Redesigning a nanobody against a DUF1344 protein

The target is a DUF1344 domain-containing protein from Phyllobacteriaceae: MKKTLATAAALLALVGSAYAATVAGKIEAIDPATKSITLDDGKIYQLPPEASLTHLKVGAKVNVTVDDKTGTVTSIAKGS

The starting nanobody, numbered sequentially along its chain: QVQLQESGGGLVQPGGSLRLSCAASGSISSINVMGWYRQTPGNQRELVATITSSGSTNYADSLKGRFTISRENAENTVYLQMNSLKPEDTAIYYCKYQGARNVYRSESYWGQGTQVTVSS

Predicted structure:
Amino acid sequence: MKKTLATAAALLALVGSAYAATVAGKIEAIDPATKSITLDDGKIYQLPPEASLTHLKVGAKVNVTVDDKTGTVTSIAKGS
Amino acid sequence: QVQLQESGGGLVQPGGSLRLSCAASGSISSINVMGWYRQTPGNQRELVATITSSGSTNYADSLKGRFTISRENAENTVYLQMNSLKPEDTAIYYCKYQGARNVYRSESYWGQGTQVTVSS
Repeated sequence: MKKTLATAAALLALVGSAYAATVAGKIEAIDPATKSITLDDGKIYQLPPEASLTHLKVGAKVNVTVDDKTGTVTSIAKGS
Repeated sequence: QVQLQESGGGLVQPGGSLRLSCAASGSISSINVMGWYRQTPGNQRELVATITSSGSTNYADSLKGRFTISRENAENTVYLQMNSLKPEDTAIYYCKYQGARNVYRSESYWGQGTQVTVSS
């Protein structure tokens, strides 16, 4: 009887996990008017309205975390 | 699709100037970035300058002060004014277009490149 289990609950929890993708790249453009940055992967990334862009510089290597459902940047960290 | 037409390259003496042009045509996104990159043999393409459709300009630190990027949005054309050219500026210069189609999709296109040669 013990298969009761925990097994079913674990499967449900894993299915509900949010997807966040981390993209490494070099910043090629910063646009304060649209709150976006462009990386050398050819993509334009949207930041939330409250984000500050003043610490970002073109040429900097960054790791950008993106909410897979909305496509919006959730964090930016310095890359190596 | 987007097509890019570059022009303005050539041979120039050290200290001289050139103006590169890149006209984009086709399905141009309202949010886009155009820019110039350069490549020497054996090396990766190097960012020179970018300009966004809103007019924000960005430059590689090493080229600050000698090159100016500008844009005519009505004609989807970007320009690179290169002044005080040095032999180390010799490269193939490529135009790049990056457009946002929606929050998930972006697309990019490269021009064919135009040669700039700075030599005595």

All structures and outcomes here are model predictions, and none has been tested experimentally.

The first trial changed the binder's Val103 to Tyr in CDR3, and the ranking stayed about level. Valine had only grazed the target's Thr70 and Gly71, whereas tyrosine packed against them and hydrogen-bonded to the backbone of Asp68 and Gly71. The binder's Ser106 lost its backbone bond to the target's Ile44, perhaps cancelling the gain, and valine was kept.

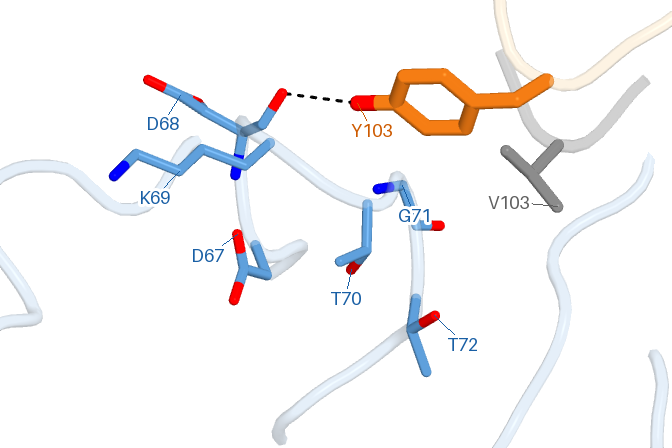
Val103 to Tyr beside the target's Asp68, Thr70 and Gly71, with the old side chain gray, the new one orange and target residues blue. Each close-up shows one of several predicted models, with close polar atoms joined by dashes; the text counts only contacts that most of the models share.

Next came Thr50 to Tyr in CDR2, which ranked far lower. Threonine had hydrogen-bonded to the backbone of the target's Glu28, and the variant could not be placed on the target with confidence. A large ring probably does not fit where a short polar side chain reaches the target's strand.

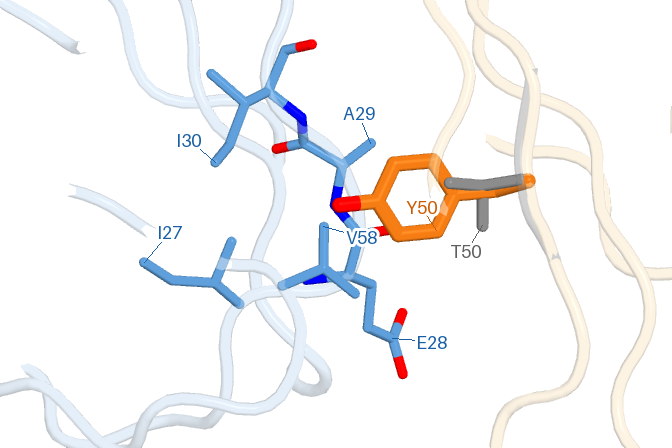
Thr50 to Tyr, overlaid on the earlier pose near the target's Glu28 and Ala29.

The third trial combined Thr50 to His, Asn58 to Phe and Ala100 to Tyr, and came out far behind in the prediction. No reliable pose emerged. Rings had replaced small residues touching the target's Glu28, Ala29, Val58 and Ile44, so crowding is plausible, though no single mutation can be blamed.

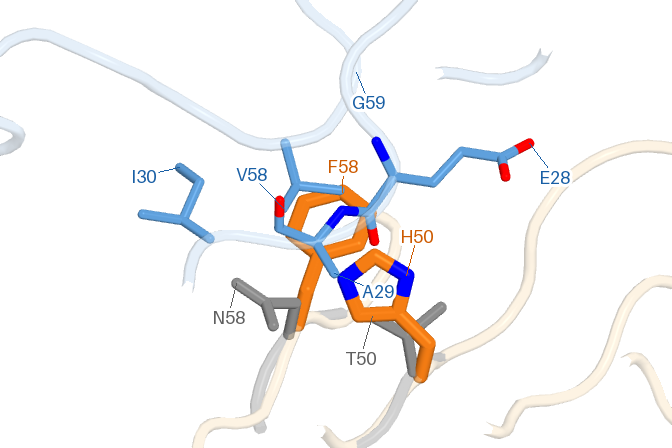
Thr50 to His and Asn58 to Phe, overlaid on the earlier pose by the target's Glu28, Ala29 and Val58.

Ile31 to Tyr in CDR1, Ser54 to Glu in CDR2 and Ser106 to Asp in CDR3 were together strongly disfavored by the calculation. The serines had hydrogen-bonded to the target's Asp31 and to its Ile44 backbone. The variant's placement was uncertain, but an acid facing Asp31 could have been repelled.

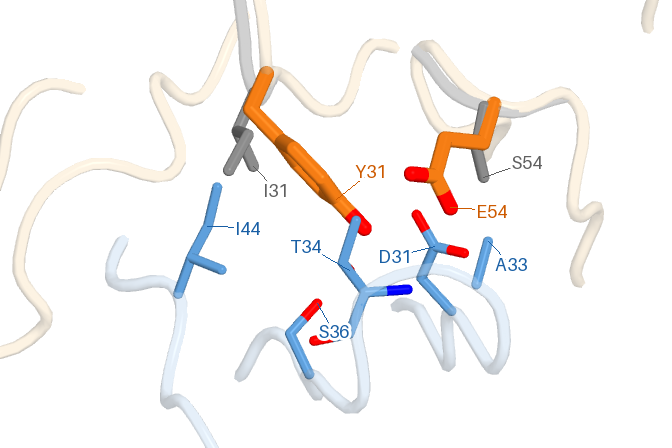
Ile31 to Tyr and Ser54 to Glu, overlaid on the earlier pose near the target's Asp31, Thr34 and Ile44.

With Ser54 to Leu, Asn58 to Leu and Ala100 to Trp, predicted affinity fell steeply, and again there was no dependable pose. Leucine cannot reproduce serine's bond to the target's Asp31, and tryptophan needs much more room than alanine had used against the target's Ile44.

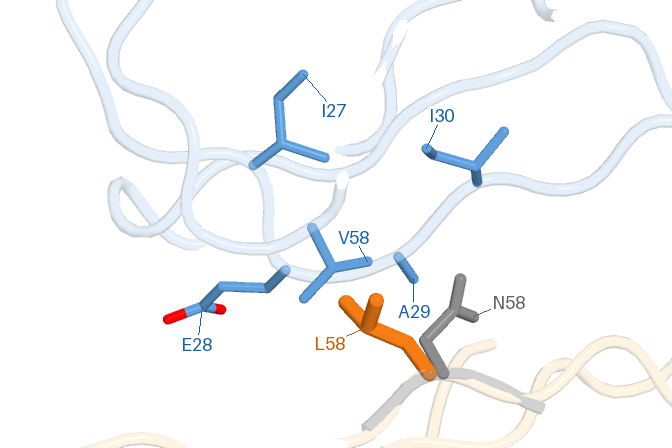
Asn58 to Leu, overlaid on the earlier pose beside the target's Ala29 and Val58.

The sixth trial made three CDR3 mutations, Gln98 to Thr, Tyr104 to Glu and Glu107 to Tyr, and the modelled interface improved. Residue 98 traded a backbone bond to the target's Leu39 and contact with Gly42 for packing on Thr38, Lys43 and Ile44, while the binder's Ser108 gained a bond to the Gly42 backbone. Glu104 gave up tyrosine's bonds to the target's Lys69 and Thr70 backbone, and residue 107 still only brushed Gly42. The new packing may have outweighed the losses. All three were carried forward in the best design so far.

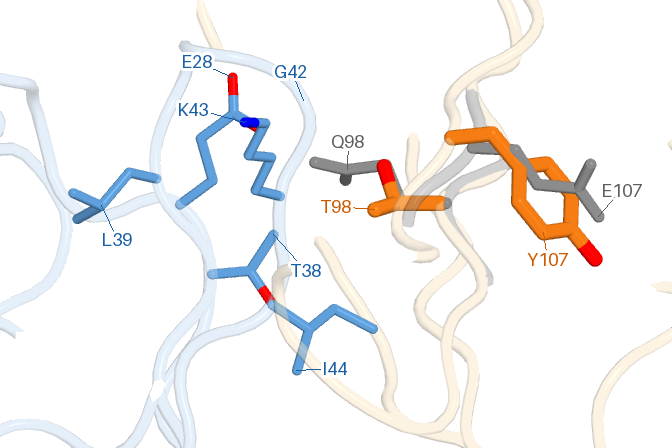
Gln98 to Thr and Glu107 to Tyr near the target's Thr38, Gly42, Lys43 and Ile44.

Thr52 to His, Asn58 to Trp and Lys96 to Thr followed, ranking far below that design. The set removed a hydrogen-bond partner of the target's Asp31 and a salt bridge to its Glu28, and added bulk by its Ala29. Without a trustworthy pose, these effects could not be separated.

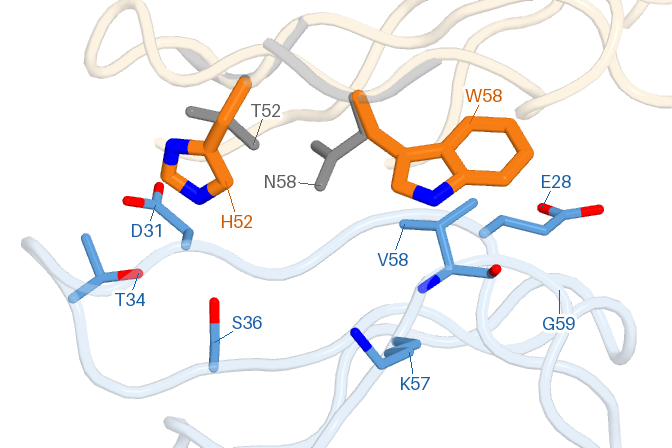
Thr52 to His and Asn58 to Trp, overlaid on the earlier pose around the target's Glu28, Asp31 and Val58.

The eighth trial, Ser54 to Asp, Thr57 to Ile and Gly99 to Ser, came out behind. Asp54 put a negative charge beside the target's Asp31 in place of a hydrogen bond, the likeliest cause, since the other two positions hardly engaged the target before or after. Elsewhere, the binder's Leu47 gained contact with the target's Glu28, and Thr98 lost the target's Thr38.

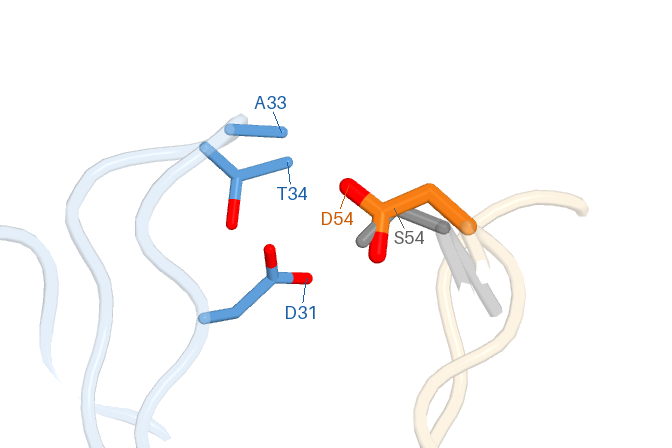
Ser54 to Asp beside the target's Asp31, Ala33 and Thr34.

After Asn32 to Ser, Ser56 to Thr and Asn58 to Glu, predicted affinity dropped sharply and the pose became unreliable. Ser56 had bonded to the target's Asp31, and Glu58 would bring another acid toward an already acidic strand. The contacts could not show which mattered.

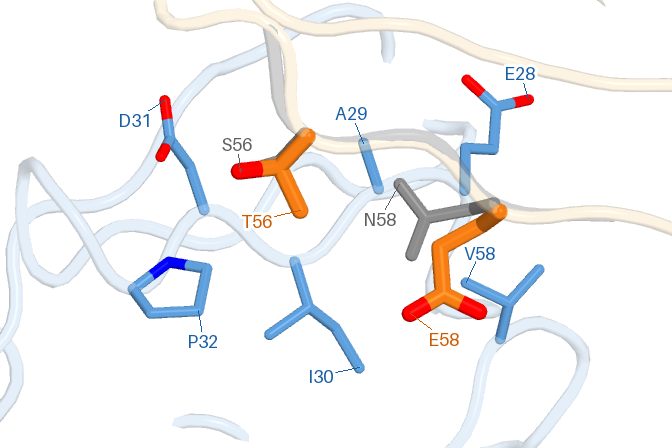
Ser56 to Thr and Asn58 to Glu, overlaid on the earlier pose along the target's Glu28 to Pro32.

The tenth trial, Lys96 to Thr, Asn102 to Ala and Glu104 to Tyr, was heavily disfavored and gave no credible pose. Asn102 had no stable contact, and Tyr104 had been tolerated in the starting design. Suspicion therefore falls on replacing Lys96, the partner of the target's Glu28.

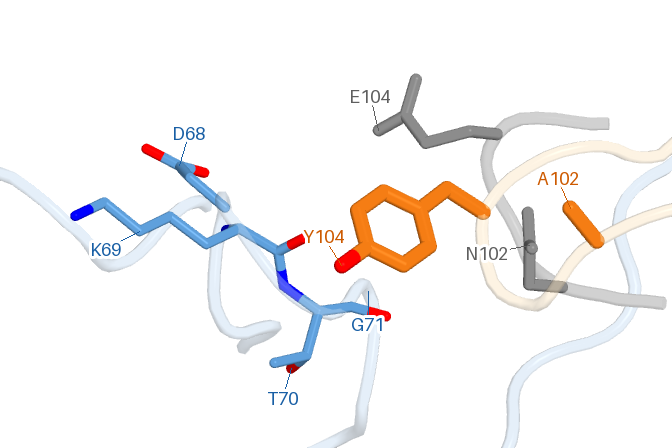
Asn102 to Ala and Glu104 to Tyr, overlaid on the earlier pose at the target's Asp68 to Gly71.

Ser54 to Arg, tried alone, ranked lower. Arginine might seem a natural partner for the target's Asp31, but it only lay against Asp31, Ala33 and Thr34, forming no salt bridge and losing serine's hydrogen bond. A short, well-placed hydroxyl apparently suits this spot better than an opposite charge.

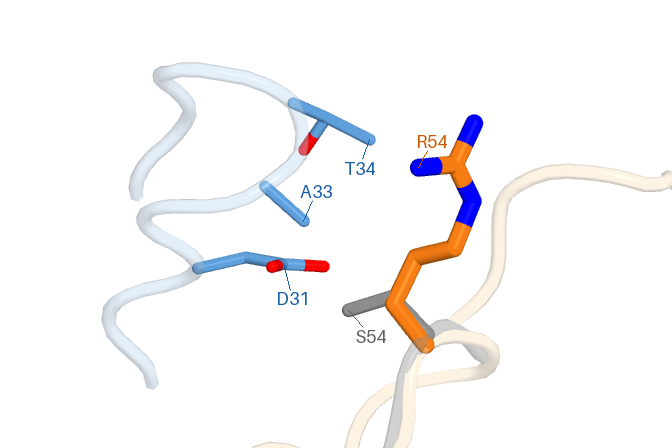
Ser54 to Arg against the target's Asp31, Ala33 and Thr34.

The twelfth trial combined Val33 to Leu, Asn58 to His and Val103 to Ala, and the modelled interface deteriorated badly. It enlarged two residues resting on the target's Ala29 and trimmed one that by now packed on its Tyr45 and Gly71. The pose was too uncertain to identify a cause.

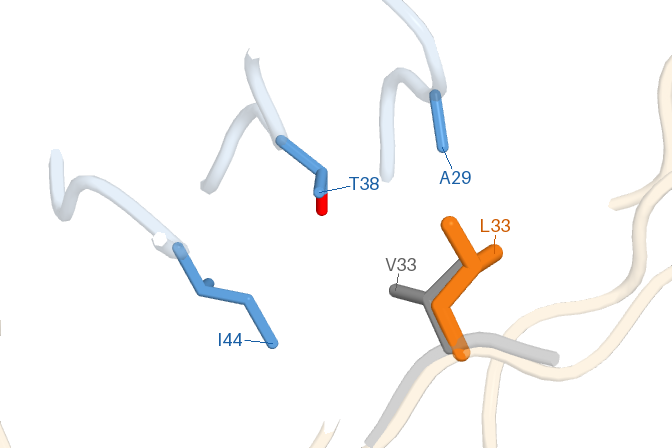
Val33 to Leu near the target's Ala29, Thr38 and Ile44.

Ile31 to Leu, Ser56 to Leu and Val103 to Pro came out behind in the prediction. Leu31 gained packing on the target's Thr34 and Ile44, but Leu56 rested on Asp31 and Pro32 without serine's hydrogen bond, and Pro103 only skimmed Thr70 and Gly71. The added hydrophobic contact seemingly did not repay those losses.

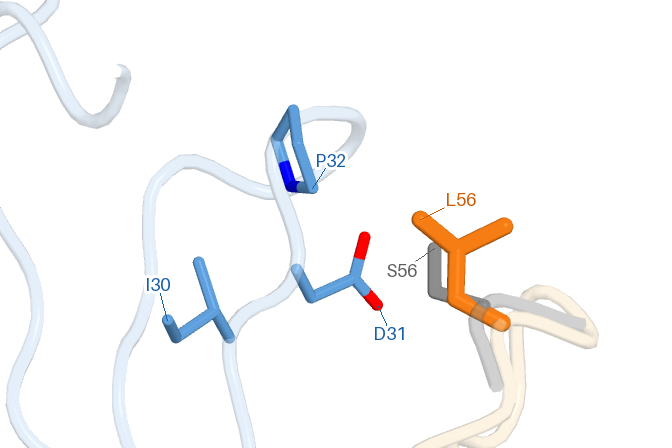
Ser56 to Leu beside the target's Asp31 and Pro32.

In the fourteenth trial, Ser54 to Ala, Ser56 to Pro and Asn102 to Tyr ranked much lower. Both serine bonds to the target's Asp31 disappeared, and Tyr102 found no lasting partner. The binder's Ile31 and Ser108 gained some packing, but leaving the target's carboxylate without those donors probably cost more.

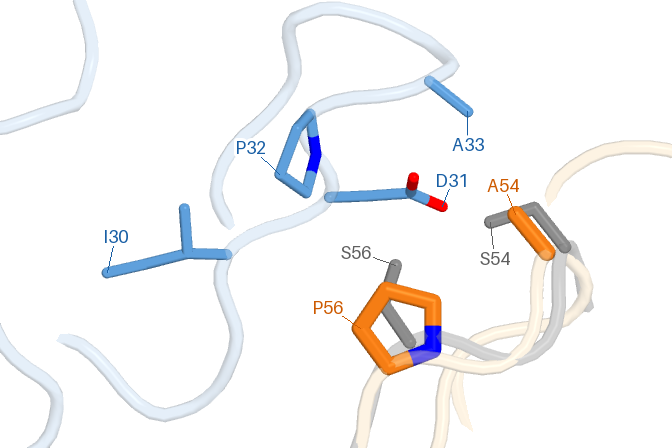
Ser54 to Ala and Ser56 to Pro around the target's Asp31, Pro32 and Ala33.

Ile31 to His, Thr50 to Asn and Thr98 to Ile were together favored by the calculation. His31 packed on the target's Thr34, the compact Asn50 preserved the bond to its Glu28 backbone, and Ile98 covered its Gly42 and Ile44, a fitting surface for a hydrophobic side chain. The binder's Leu47 also met the target's Glu28. Yet Lys96 lost its salt bridge, Ser108 its backbone bond and Val33 its contact with the target's Ala29, so the contacts explain the gain only partly. All three mutations entered the best design so far.

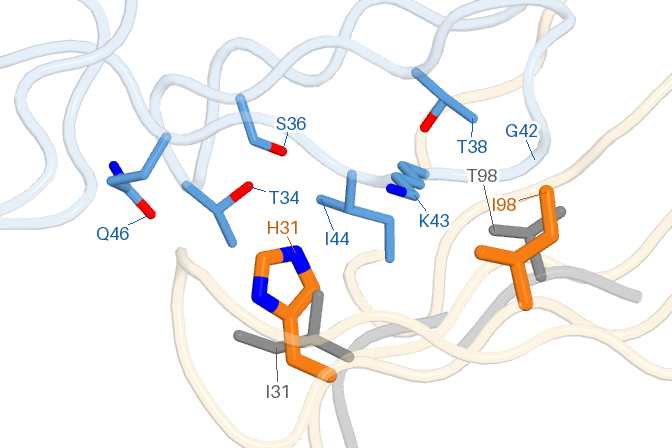
Ile31 to His and Thr98 to Ile near the target's Thr34, Gly42 and Ile44.

The sixteenth trial changed only Glu104 to Lys, and predicted affinity rose. Glutamate had hovered at the edge of the target's loop, whereas lysine hydrogen-bonded to the backbone of Asp68 and Lys69 and packed on Thr70 and Gly71. Its long, positively charged side chain probably suits the backbone carbonyls and nearby aspartates. Lys104 was kept.

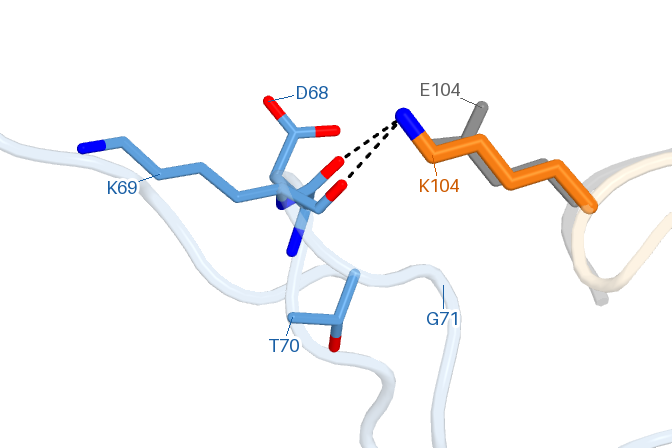
Glu104 to Lys at the target's Asp68, Lys69, Thr70 and Gly71.

Asn58 to His, Ile98 to Asp and Ser108 to Arg then came out far behind. Arg108 formed a salt bridge with the target's Glu28, but Asp98 brought a like charge close to that same residue. His58 lost asparagine's packing on the target's Ala29 and its bond to the Ile30 backbone, and the binder's Ser56 let go of the target's Asp31. The new salt bridge apparently could not compensate.

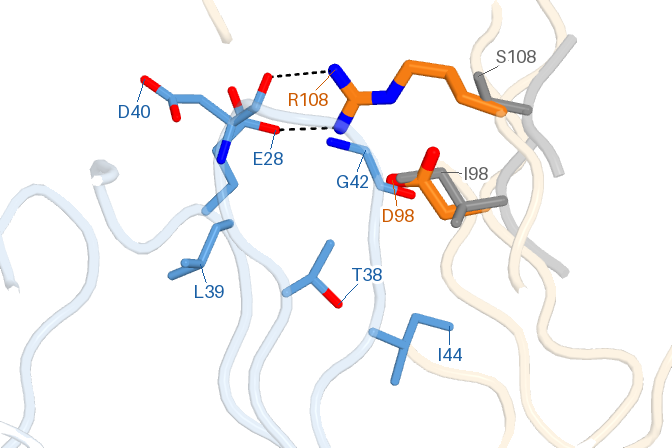
Ile98 to Asp and Ser108 to Arg near the target's Glu28, Gly42 and Ile44.

The best design overall came from the sixteenth trial. It carried His31, Asn50, Ile98, Lys104 and Tyr107, ranked far higher than the start and had a confidently predicted interface: QVQLQESGGGLVQPGGSLRLSCAASGSISSHNVMGWYRQTPGNQRELVANITSSGSTNYADSLKGRFTISRENAENTVYLQMNSLKPEDTAIYYCKYIGARNVKRSYSYWGQGTQVTVSS

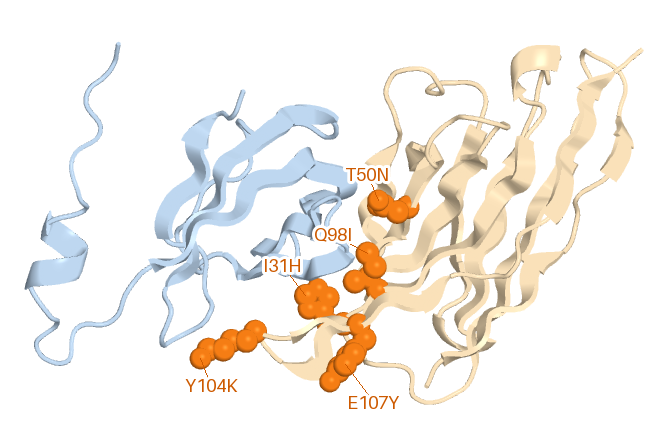
The final complex, with the target pale blue, the binder pale orange and side chains that differ from the start as orange spheres.

For this target, the predictions favor small hydrogen-bond donors around its Asp31, supplied by the binder's Thr52, Ser54 and Ser56. Along the target's Glu28 to Ile30, they favor compact polar residues at binder positions 50 and 58, with framework Tyr37 and Leu47 meeting Glu28. The target's Ile44 takes packing from the binder's His31, Val33 and Ile98 and a backbone bond from Ser106, and His31 also bonds to the target's Ser36. The target's loop from Asp68 to Gly71 favors lysine over glutamate at binder position 104, the only gain isolated to one mutation, with Val103 packing alongside.

The calculations argue against acids near the target's Glu28 or Asp31, a large ring at binder position 50, and giving up the serine hydroxyls at 54 and 56. Keeping the binder's Asn58 and Lys96 also looks prudent, although they were only replaced alongside other mutations and the Lys96 salt bridge proved dispensable.